The target is nitrogen regulatory protein P-II from Maricaulaceae: MARTVRKKLIAIVETPHLKRLIDLFRQCGVTGFTVLEGREGSGLGGDWTREDVLDATEMKVVLSVMKPETAEKVFELAEPFFARYPGIIYAHDVEVVRGERF

The starting binder is an antibody Fv: VH: QVQLVQSGAEVKKPGASVKVSCKAFGYTFTNYFIHWVRQAPGQGLEWVGWIFARSGVTNYAQKFQGRVTMTRDTSISTAYMELSRLRSDDTAVYYCARSLLEYYPVYGMAYWGQGTMVTVSS VL: DIQMTQSPSSVSASVGDRVTIACRASQSIDDNLNWYQQRPGKAPQLLIYAASNLHSGVPSRFSGSGSGTDFTLTINSLQPEDFATYYCQQDYSAPWTFGGGTKLEIK

Predicted structure:
């Protein structure tokens, strides 16, 4: 069974900005993604937790697997997004079964 | 203020190519998307694609994939659309339009050029 | 492709009337719906973005509503300059598509 190399892209974004990021993904040709709830985290903007009523900034984790050329488009469009909003986006190579589906 | 000025009308024969320019004024060109939209005489609007001026990343309607190329020159704040292998049903006014928001291609095409008539006649 | 069905295709109305234009998407497009006005011989102008937000400089007699598949543009108390063609447009997914237009004519 042949395995195909693809990019696994991970984005961590504030909940109020999730829709904008997902729209950018869609405009780049990303066909599938999964959103996970962030429980707690820490960064340059301080600590946060989903359970903290006074913490208005909750994070989401977006996972997606895509072709390398699609990932390039996503990075180009997301770069100014993450210059303005807290969060991170990164990717690494993965092997997938049924690569034609990504 | 914000202004998009397009190149002049073009008359072409079937099989030729056309390149329309769109020069931007009054804003930071690299922060926005430029869309191209066409309108055949007496008809509605049809989206051709967009280009992100900062990076040159493009997205084309599948209908035009393989015939359209969108580029820009950031040194002169100008976007270009080239359409090849022209046919009579490509006759239309071609508009460039700037996105409403910085860094975001959706939620409106806020500022439009005056349009460029491209006529393809046999 | 997402089809945008706009109705009516034309409407006759008088100055002072209230007009409603409908736009339906062939699938859910959330609030990714924009409205444009086009006067004869002119480029389109953005009226409403994200279903309900008035673009800067657009008179308050224009309003937009809806989400998902059904959207409405309402013009209260028509003015002479409002006689034009109106287009809805989705930007949820490529290709971005427009409705067929609604021509608003003086009665």
């Amino acid at each position: 069974m042949a395995r195909t190399v693809r990019k696994k892209l991970i984005a961590i974004v504030e909940t109020p900005h999730l829709k904008r990021l997902i729209d950018l993904f869609r405009q780049c040709g990303v066909t599938g993604f999964t959103v996970l709830e962030g429980r707690e985290g820490s960064g340059l903007g301080g600590d946060w937790t989903r359970e903290d009523v006074l913490d208005a900034t909750e994070m989401k984790v977006v996972l997606s697997v895509m072709k390398p050329e699609t990932a390039e488009k996503v990075f180009e469009l997301a770069e100014p997004f993450f210059a303005r909003y807290p969060g991170i986006i990164y990717a690494h190579d993965v092997e997938v079964v049924r690569g034609e589906r990504f | 203020q914000v202004q998009l000025v397009q190149s002049g009308a073009e008359v072409k024969k079937p099989g030729a190519s056309v390149k329309v320019s769109c020069k931007a004024f009054g804003y930071t060109f690299t922060n926005y998307f430029i869309h191209w939209v066409r309108q055949a005489p007496g008809q509605g609007l049809e989206w051709v694609g967009w280009i992100f001026a900062r990076s040159g990343v493009t997205n084309y309607a599948q209908k035009f994939q393989g015939r359209v190329t969108m580029t820009r020159d950031t040194s002169i704040s100008t976007a270009y659309m080239e359409l090849s292998r022209l046919r009579s049903d490509d006759t239309a006014v071609y508009y460039c339009a700037r996105s409403l928001l910085e860094y975001y291609p959706v939620y409106g095409m806020a500022y439009w050029g005056q349009g460029t008539m491209v006529t393809v006649s046999s | 492709d997402i089809q945008m069905t706009q109705s009516p295709s034309s409407v006759s109305a008088s100055v002072g009337d209230r007009v409603t234009i409908a736009c339906r998407a062939s699938q859910s497009i959330d609030d990714n719906l924009n409205w444009y006005q086009q006067r004869p011989g002119k480029a389109p102008q953005l009226l409403i973005y994200a279903a309900s937000n008035l673009h800067s400089g657009v008179p308050s007699r224009f309003s937009g509503s809806g989400s998902g598949t059904d959207f409405t543009l309402t013009i209260n108390s028509l003015q002479p300059e409002d006689f034009a063609t109106y287009y809805c447009q989705q930007d949820y997914s490529a290709p971005w598509t427009f409705g067929g237009g609604t021509k608003l004519e003086i009665k």

The site is a helical surface on which charged K19, R20, D23 and R26 and polar Q27 adjoin a patch formed by K73, E76, L77 and P80. Target residues carry no prefix, while H: and L: mark the antibody's heavy and light chains, each numbered sequentially. All structures and binding effects come from computation rather than experiment. Each mutant is built from, and compared with, the best design so far, called the parent sequence.

## Mutant 1: L:92

With the parent sequence as the baseline, Y to A at position L:92 sharply lowers predicted affinity. The tyrosine, in CDR-L3, lies against R26 while its backbone hydrogen-bonds to R26 and Q27. Alanine retains the backbone groups, so the missing ring is the likely cause, although the mutant yields no reliable structure. The change is dropped.

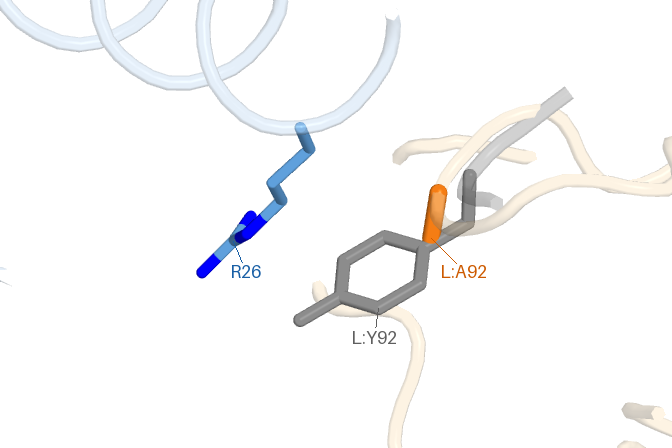
Y to A at position L:92 is shown beside R26, with the old side chain in gray, the new one in orange and the target in blue. Dashes in these pictures mark polar contacts in a single prediction; a bond that most other predictions lack is treated as absent in the text.

## Mutant 2: H:105

What P to L at position H:105 produces is much weaker predicted binding. The proline rests on Q27 and may also hold CDR-H3 in a shape that the larger, more flexible leucine does not support. The mutant cannot be placed with confidence, and the parent sequence stays.

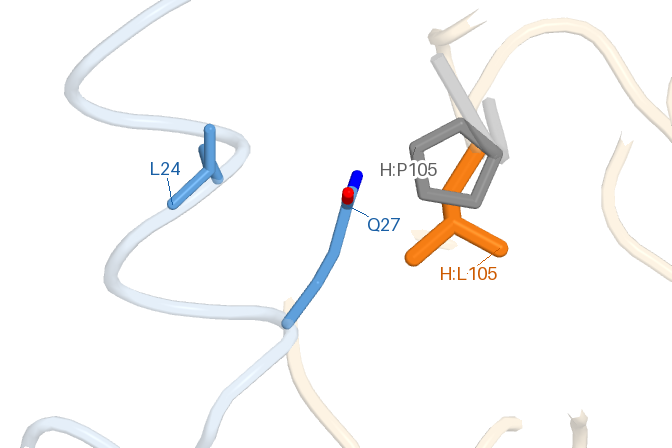
P to L at position H:105 is shown with target L24 and Q27.

## Mutant 3: H:58 and L:91

Engineered into the parent sequence, T to R at position H:58 and D to N at position L:91 roughly preserve predicted binding. Both positions hydrogen-bond through the backbone, H:58 to K73 and L:91 to Q27, and these bonds persist, which probably explains the tolerance. H:Y107 loses its hydrogen bond to K19 at no evident net cost. Neither change is kept.

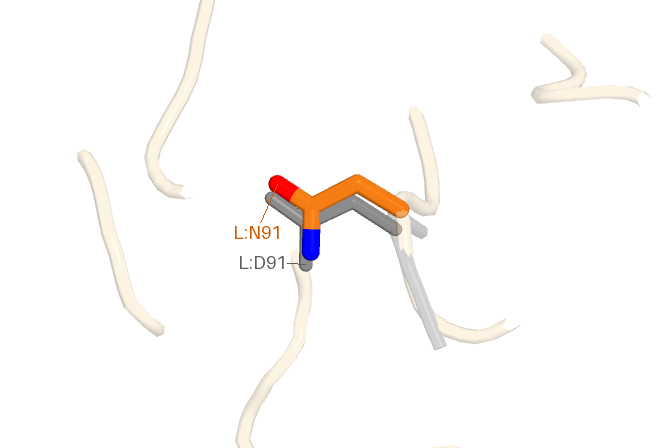
D to N at position L:91 is shown, with no target residue near enough to draw.

## Mutant 4: L:31 and L:96

Relative to the parent sequence, D to Q at position L:31 with W to Y at position L:96 keeps predicted affinity near baseline. Tyrosine reproduces the tryptophan's packing and hydrogen bond with Q27, as suits another aromatic ring with a polar group. Glutamine gives up the salt bridge to K19, and the hydrogen bonds from H:Y107 to K19 and from the L:D91 backbone to Q27 also disappear. The contacts do not explain why these losses cost so little. The pair is not carried forward.

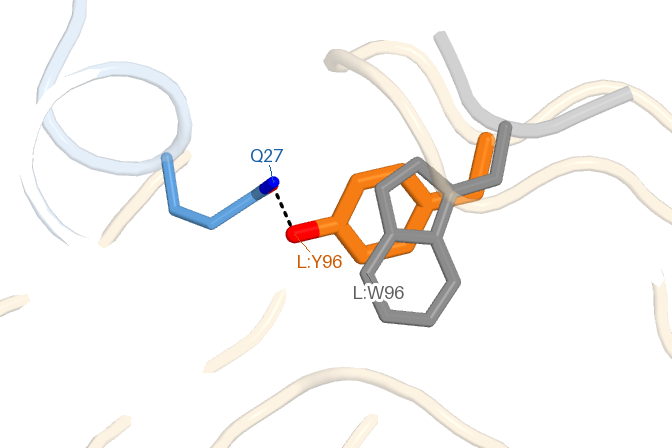
W to Y at position L:96 is shown next to Q27.

## Mutant 5: H:55 and H:57

What S to I at position H:55 and V to I at position H:57 produce is weaker predicted binding. In CDR-H2, H:55 still touches E76, but H:57, which spans K73, E76 and L77 as valine, meets only L77 as isoleucine. H:W50 also loses contact with L77. The added bulk may disturb a close fit, though neither change is tested alone. Both are discarded.

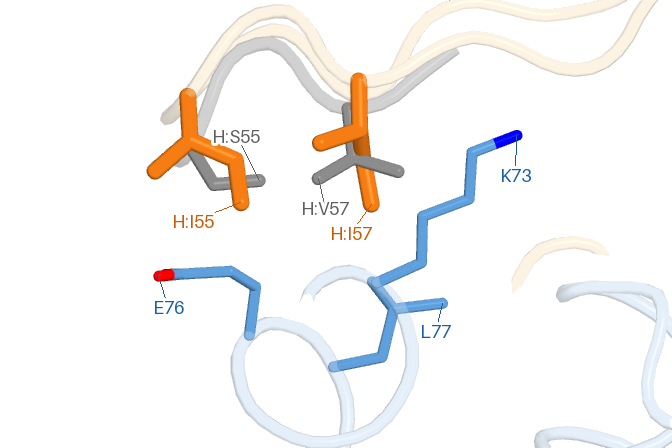
S to I at position H:55 and V to I at position H:57 are shown with target K73, E76 and L77.

## Mutant 6: H:104

Introduced into the parent sequence, Y to E at position H:104 loosens predicted binding. The tyrosine lies across R20, D23 and L24 and hydrogen-bonds to D23. Glutamate forms a salt bridge with R20 but brings its negative charge close to D23. Repulsion and lost packing plausibly outweigh the new bridge, and tyrosine is retained.

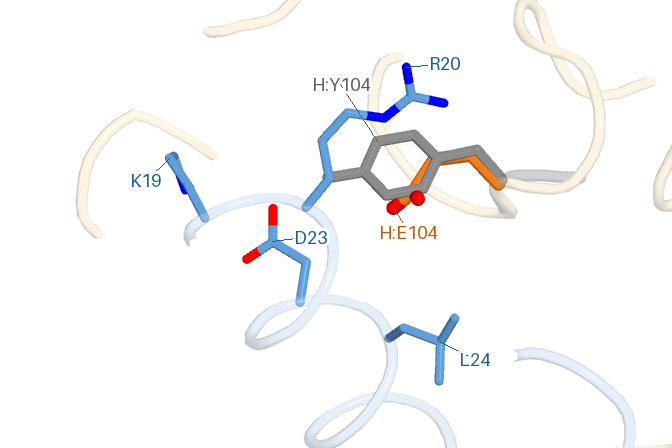
Y to E at position H:104 is shown among target K19, R20, D23 and L24.

## Mutant 7: H:50 and H:54

Against the parent sequence, W to L at position H:50 with R to L at position H:54 greatly lowers predicted affinity. The tryptophan links the two halves of the site by touching Q27 and L77, and the arginine forms a salt bridge with E79. Leucine offers neither the broad ring nor the charge. Either loss could matter, and there is no dependable model of the complex to consult. The parent sequence stands.

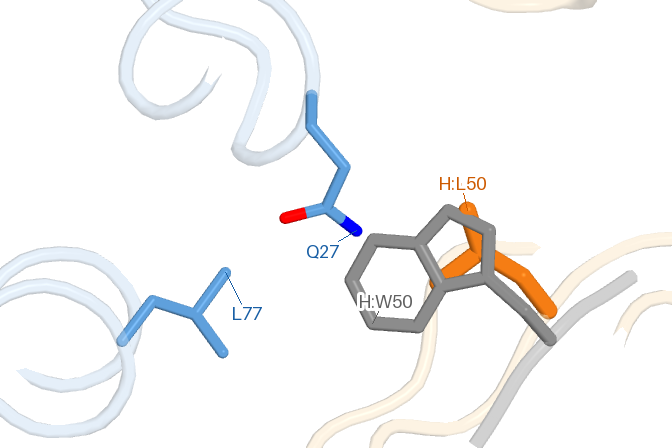
W to L at position H:50 is shown with target Q27 and L77.

## Mutant 8: L:30 and L:92

What D to N at position L:30 and Y to A at position L:92 produce is far weaker predicted binding. In the parent sequence, L:D30 only grazes K19, whereas L:Y92 sits against R26. No trustworthy bound arrangement emerges for the mutant. The alanine causes a large drop by itself in mutant 1, so it probably suffices to explain this one. Neither change is adopted.

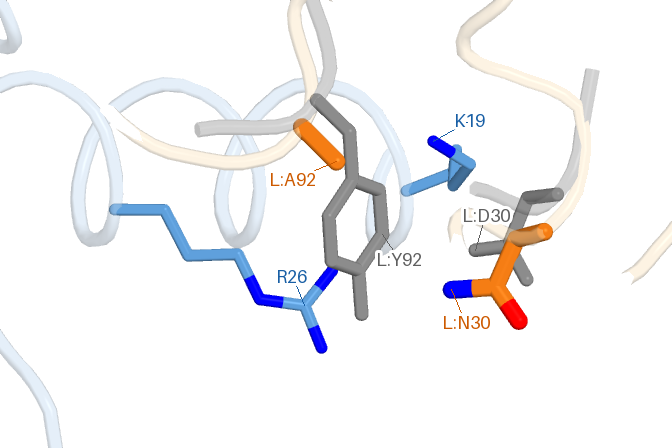
D to N at position L:30 and Y to A at position L:92 are shown with K19 and R26.

## Mutant 9: H:103

Built into the parent sequence, Y to R at position H:103 severely loosens predicted binding. The tyrosine ring rests on P80, a common pairing of aromatic and proline rings. Arginine might place an unfavorable positive charge near R84, but its position is too uncertain to confirm this. The change is set aside.

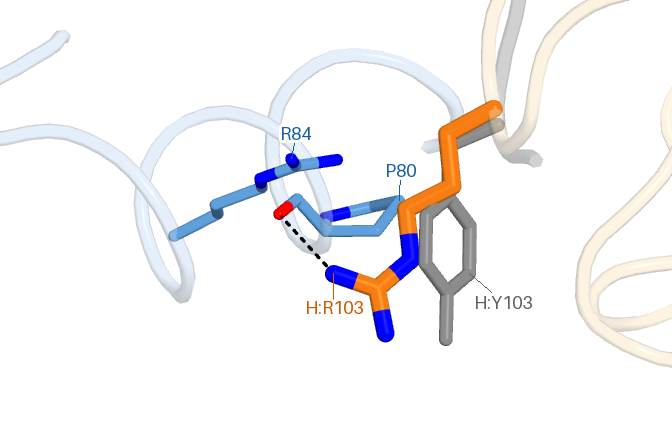
Y to R at position H:103 is shown with P80 and R84.

## Mutant 10: H:104 and L:93

With the parent sequence as the baseline, Y to T at position H:104 with S to T at position L:93 lowers predicted affinity. H:T104 merely brushes R20, forfeiting the tyrosine's packing and its hydrogen bond to D23. L:93 trades its contact with R26 for a glancing one with Q27, while H:Y107 gains a hydrogen bond to D23. Taken with mutant 6, this suggests that H:104 benefits from its ring, although L:93 may share in the loss. Both changes are dropped.

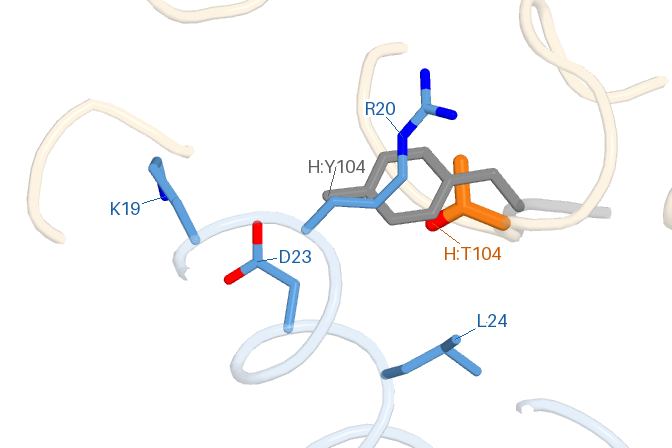
Y to T at position H:104 is shown among target K19, R20, D23 and L24.

## Mutant 11: L:32 and L:94

What N to Y at position L:32 and A to P at position L:94 produce is tighter predicted binding. The CDR-L1 asparagine hydrogen-bonds to K19, whereas tyrosine lies along K19 and D23 and hydrogen-bonds to D23. Proline reaches Q27 from a position where alanine has no lasting contact, although neighboring L:S93 lets go of R26. Broader coverage of the helix and a stiffer CDR-L3 could each contribute, and their shares cannot be separated. This mutant becomes the parent sequence.

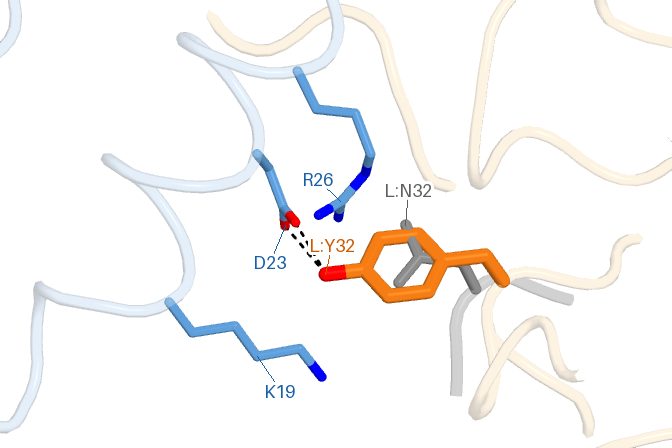
N to Y at position L:32 is shown with K19, D23 and R26.

## Mutant 12: L:31 and L:32

Engineered into the parent sequence, D to L at position L:31 and Y to A at position L:32 drastically loosen predicted binding. They remove the charge that pairs with K19 and the ring that covers K19 and D23, and the complex is no longer modelled reliably. Because mutant 4 tolerates losing that salt bridge, the ring is the likelier cause, though leucine may carry its own penalty. Neither change is kept.

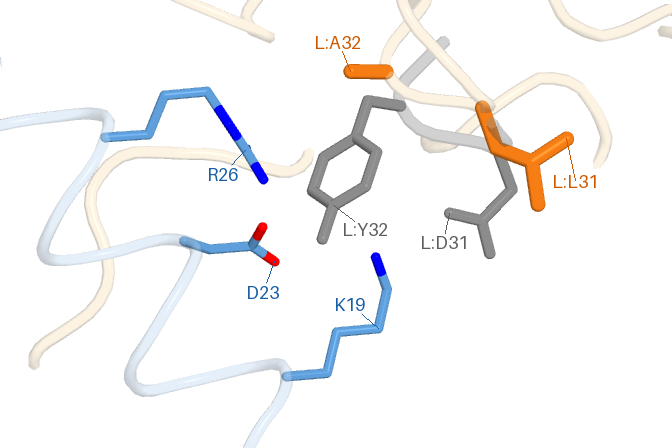
D to L at position L:31 and Y to A at position L:32 are shown with K19, D23 and R26.

## Mutant 13: H:102 and H:103

Relative to the parent sequence, E to D at position H:102 with Y to N at position H:103 raises predicted affinity. The glutamate only skims R84, whereas aspartate forms a salt bridge with it and a backbone hydrogen bond to R20. Asparagine maintains the contact with P80, so a ring appears unnecessary there, and L:S93 returns to R26. The smaller pair may let CDR-H3 settle closer to the target's arginines. Both changes enter the parent sequence, with their individual effects unresolved.

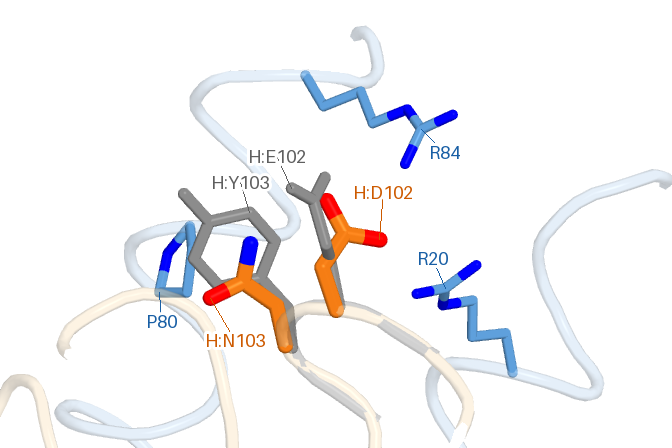
E to D at position H:102 and Y to N at position H:103 are shown with R20, P80 and R84.

## Mutant 14: H:101

What L to E at position H:101 produces is tighter predicted binding. Leucine makes no consistent contact with the target, while glutamate forms a salt bridge with R20, the probable source of the gain. Mutant 6 reaches the same arginine, but at the price of aromatic packing and a like charge beside D23. Here the acid occupies an otherwise unengaged position. The change is carried forward.

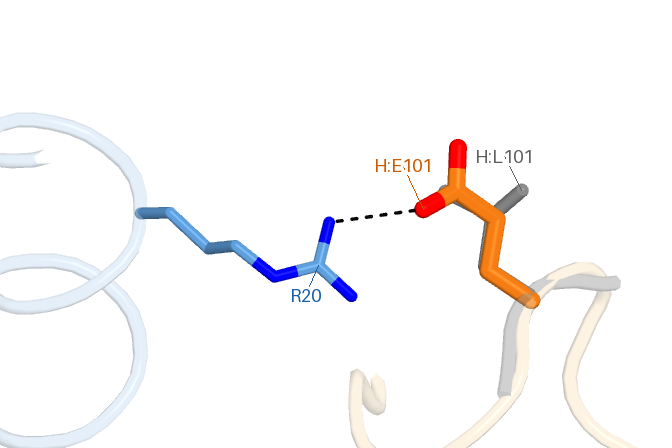
L to E at position H:101 is shown beside R20.

## Mutant 15: H:31

Introduced into the parent sequence, N to S at position H:31 essentially preserves predicted binding. Neither small polar residue engages the target steadily from this CDR-H1 position, which fits the lack of effect. Asparagine stays.

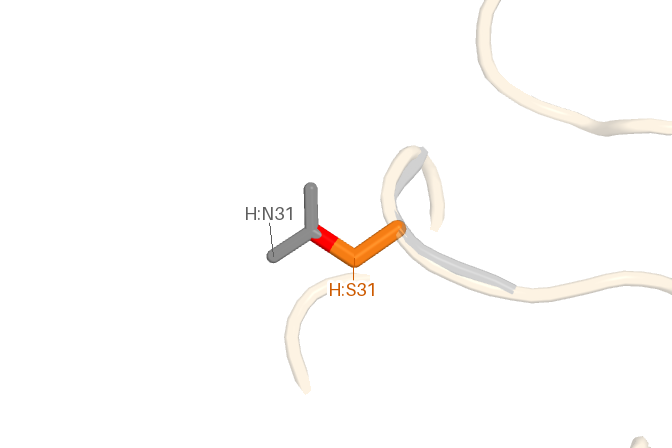
N to S at position H:31 is shown, with no target residue close enough to appear.

## Mutant 16: H:31 and H:102

Against the parent sequence, N to S at position H:31 with D to E at position H:102 keeps predicted affinity at about baseline. H:31 remains unengaged, and either acid at H:102 makes the backbone hydrogen bond to R20. The R84 salt bridge of mutant 13 is already absent from this parent sequence. Side-chain length at H:102 thus seems to matter little here, which cautions against crediting aspartate alone for the earlier gain. Neither change is adopted.

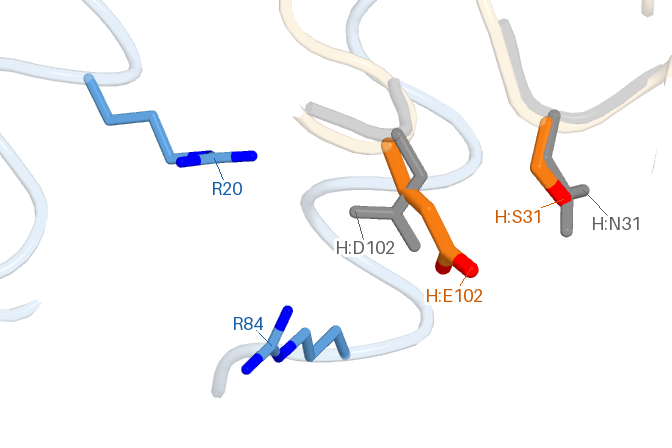
N to S at position H:31 and D to E at position H:102 are shown with R20 and R84.

## Mutant 17: H:54 and H:105

What R to K at position H:54 and P to Y at position H:105 produce is much weaker predicted binding. In this background H:54 has only a marginal contact with P80, whether arginine or lysine. Tyrosine abandons the proline's contact with Q27, instead pressing against R20 and D23 and hydrogen-bonding to the R20 backbone. Meanwhile H:Y104 loses its packing against D23, and the backbones of L:D91 and L:Y92 lose their hydrogen bonds to Q27. Together with mutant 2, this suggests that proline supports the arrangement around Q27, although the lysine's effect is not isolated. Both changes are discarded.

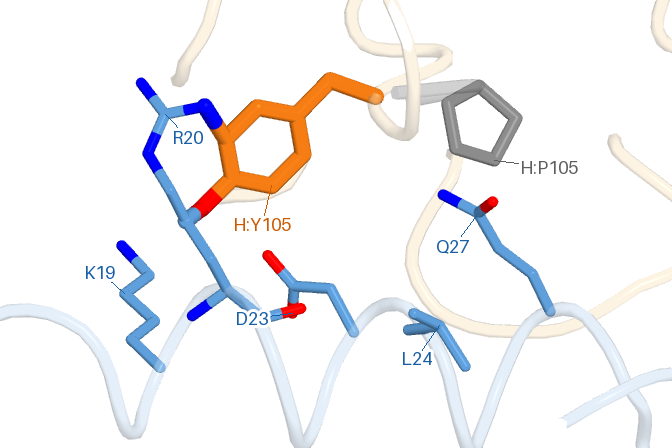
P to Y at position H:105 is shown with target K19, R20, D23, L24 and Q27.

## Final design

The best design overall is mutant 14: VH: QVQLVQSGAEVKKPGASVKVSCKAFGYTFTNYFIHWVRQAPGQGLEWVGWIFARSGVTNYAQKFQGRVTMTRDTSISTAYMELSRLRSDDTAVYYCARSLEDNYPVYGMAYWGQGTMVTVSS VL: DIQMTQSPSSVSASVGDRVTIACRASQSIDDYLNWYQQRPGKAPQLLIYAASNLHSGVPSRFSGSGSGTDFTLTINSLQPEDFATYYCQQDYSPPWTFGGGTKLEIK

It carries N to Y at position L:32, A to P at position L:94, L to E at position H:101, E to D at position H:102 and Y to N at position H:103. Its predicted binding is far stronger than that of the starting antibody, and its interface is modelled with confidence.

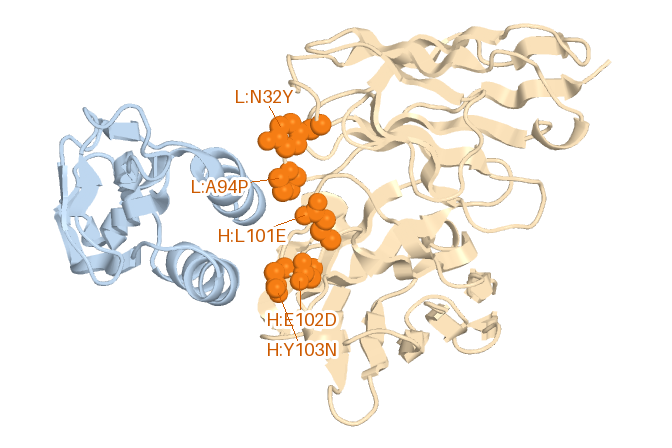
The final complex is shown with the target in pale blue, the binder in pale orange and the side chains that differ from the start as orange spheres.

## What the predictions favor

The predictions favor a binder that surrounds Q27 with aromatic and compact nonpolar side chains, namely H:W50, H:P105, H:V106, L:P94 and L:W96, supported by hydrogen bonds from H:N59 and CDR-L3. Tyrosine appears able to substitute at L:96. Along the same helix, tyrosines are favored at L:92 against R26, at L:32 against K19 and D23, and at H:104 against R20 and D23, where the rings cover the charged side chains and the latter two also hydrogen-bond to D23.

R20 is served by an acid at H:101 and by the backbone of H:102, where aspartate and glutamate perform alike. Target L77 takes the aromatic H:F33, H:W50 and H:F52 along with a compact valine at H:57, and P80 accepts asparagine at H:103.

The predictions disfavor removing the tyrosine rings at L:92 or H:104, replacing H:P105 with a bulkier residue, bringing an acid close to D23, and placing arginine at H:103. On the evidence of paired changes, they also disfavor enlarging H:55 and H:57, putting leucines at H:50 and H:54, and stripping the acid and ring from L:31 and L:32.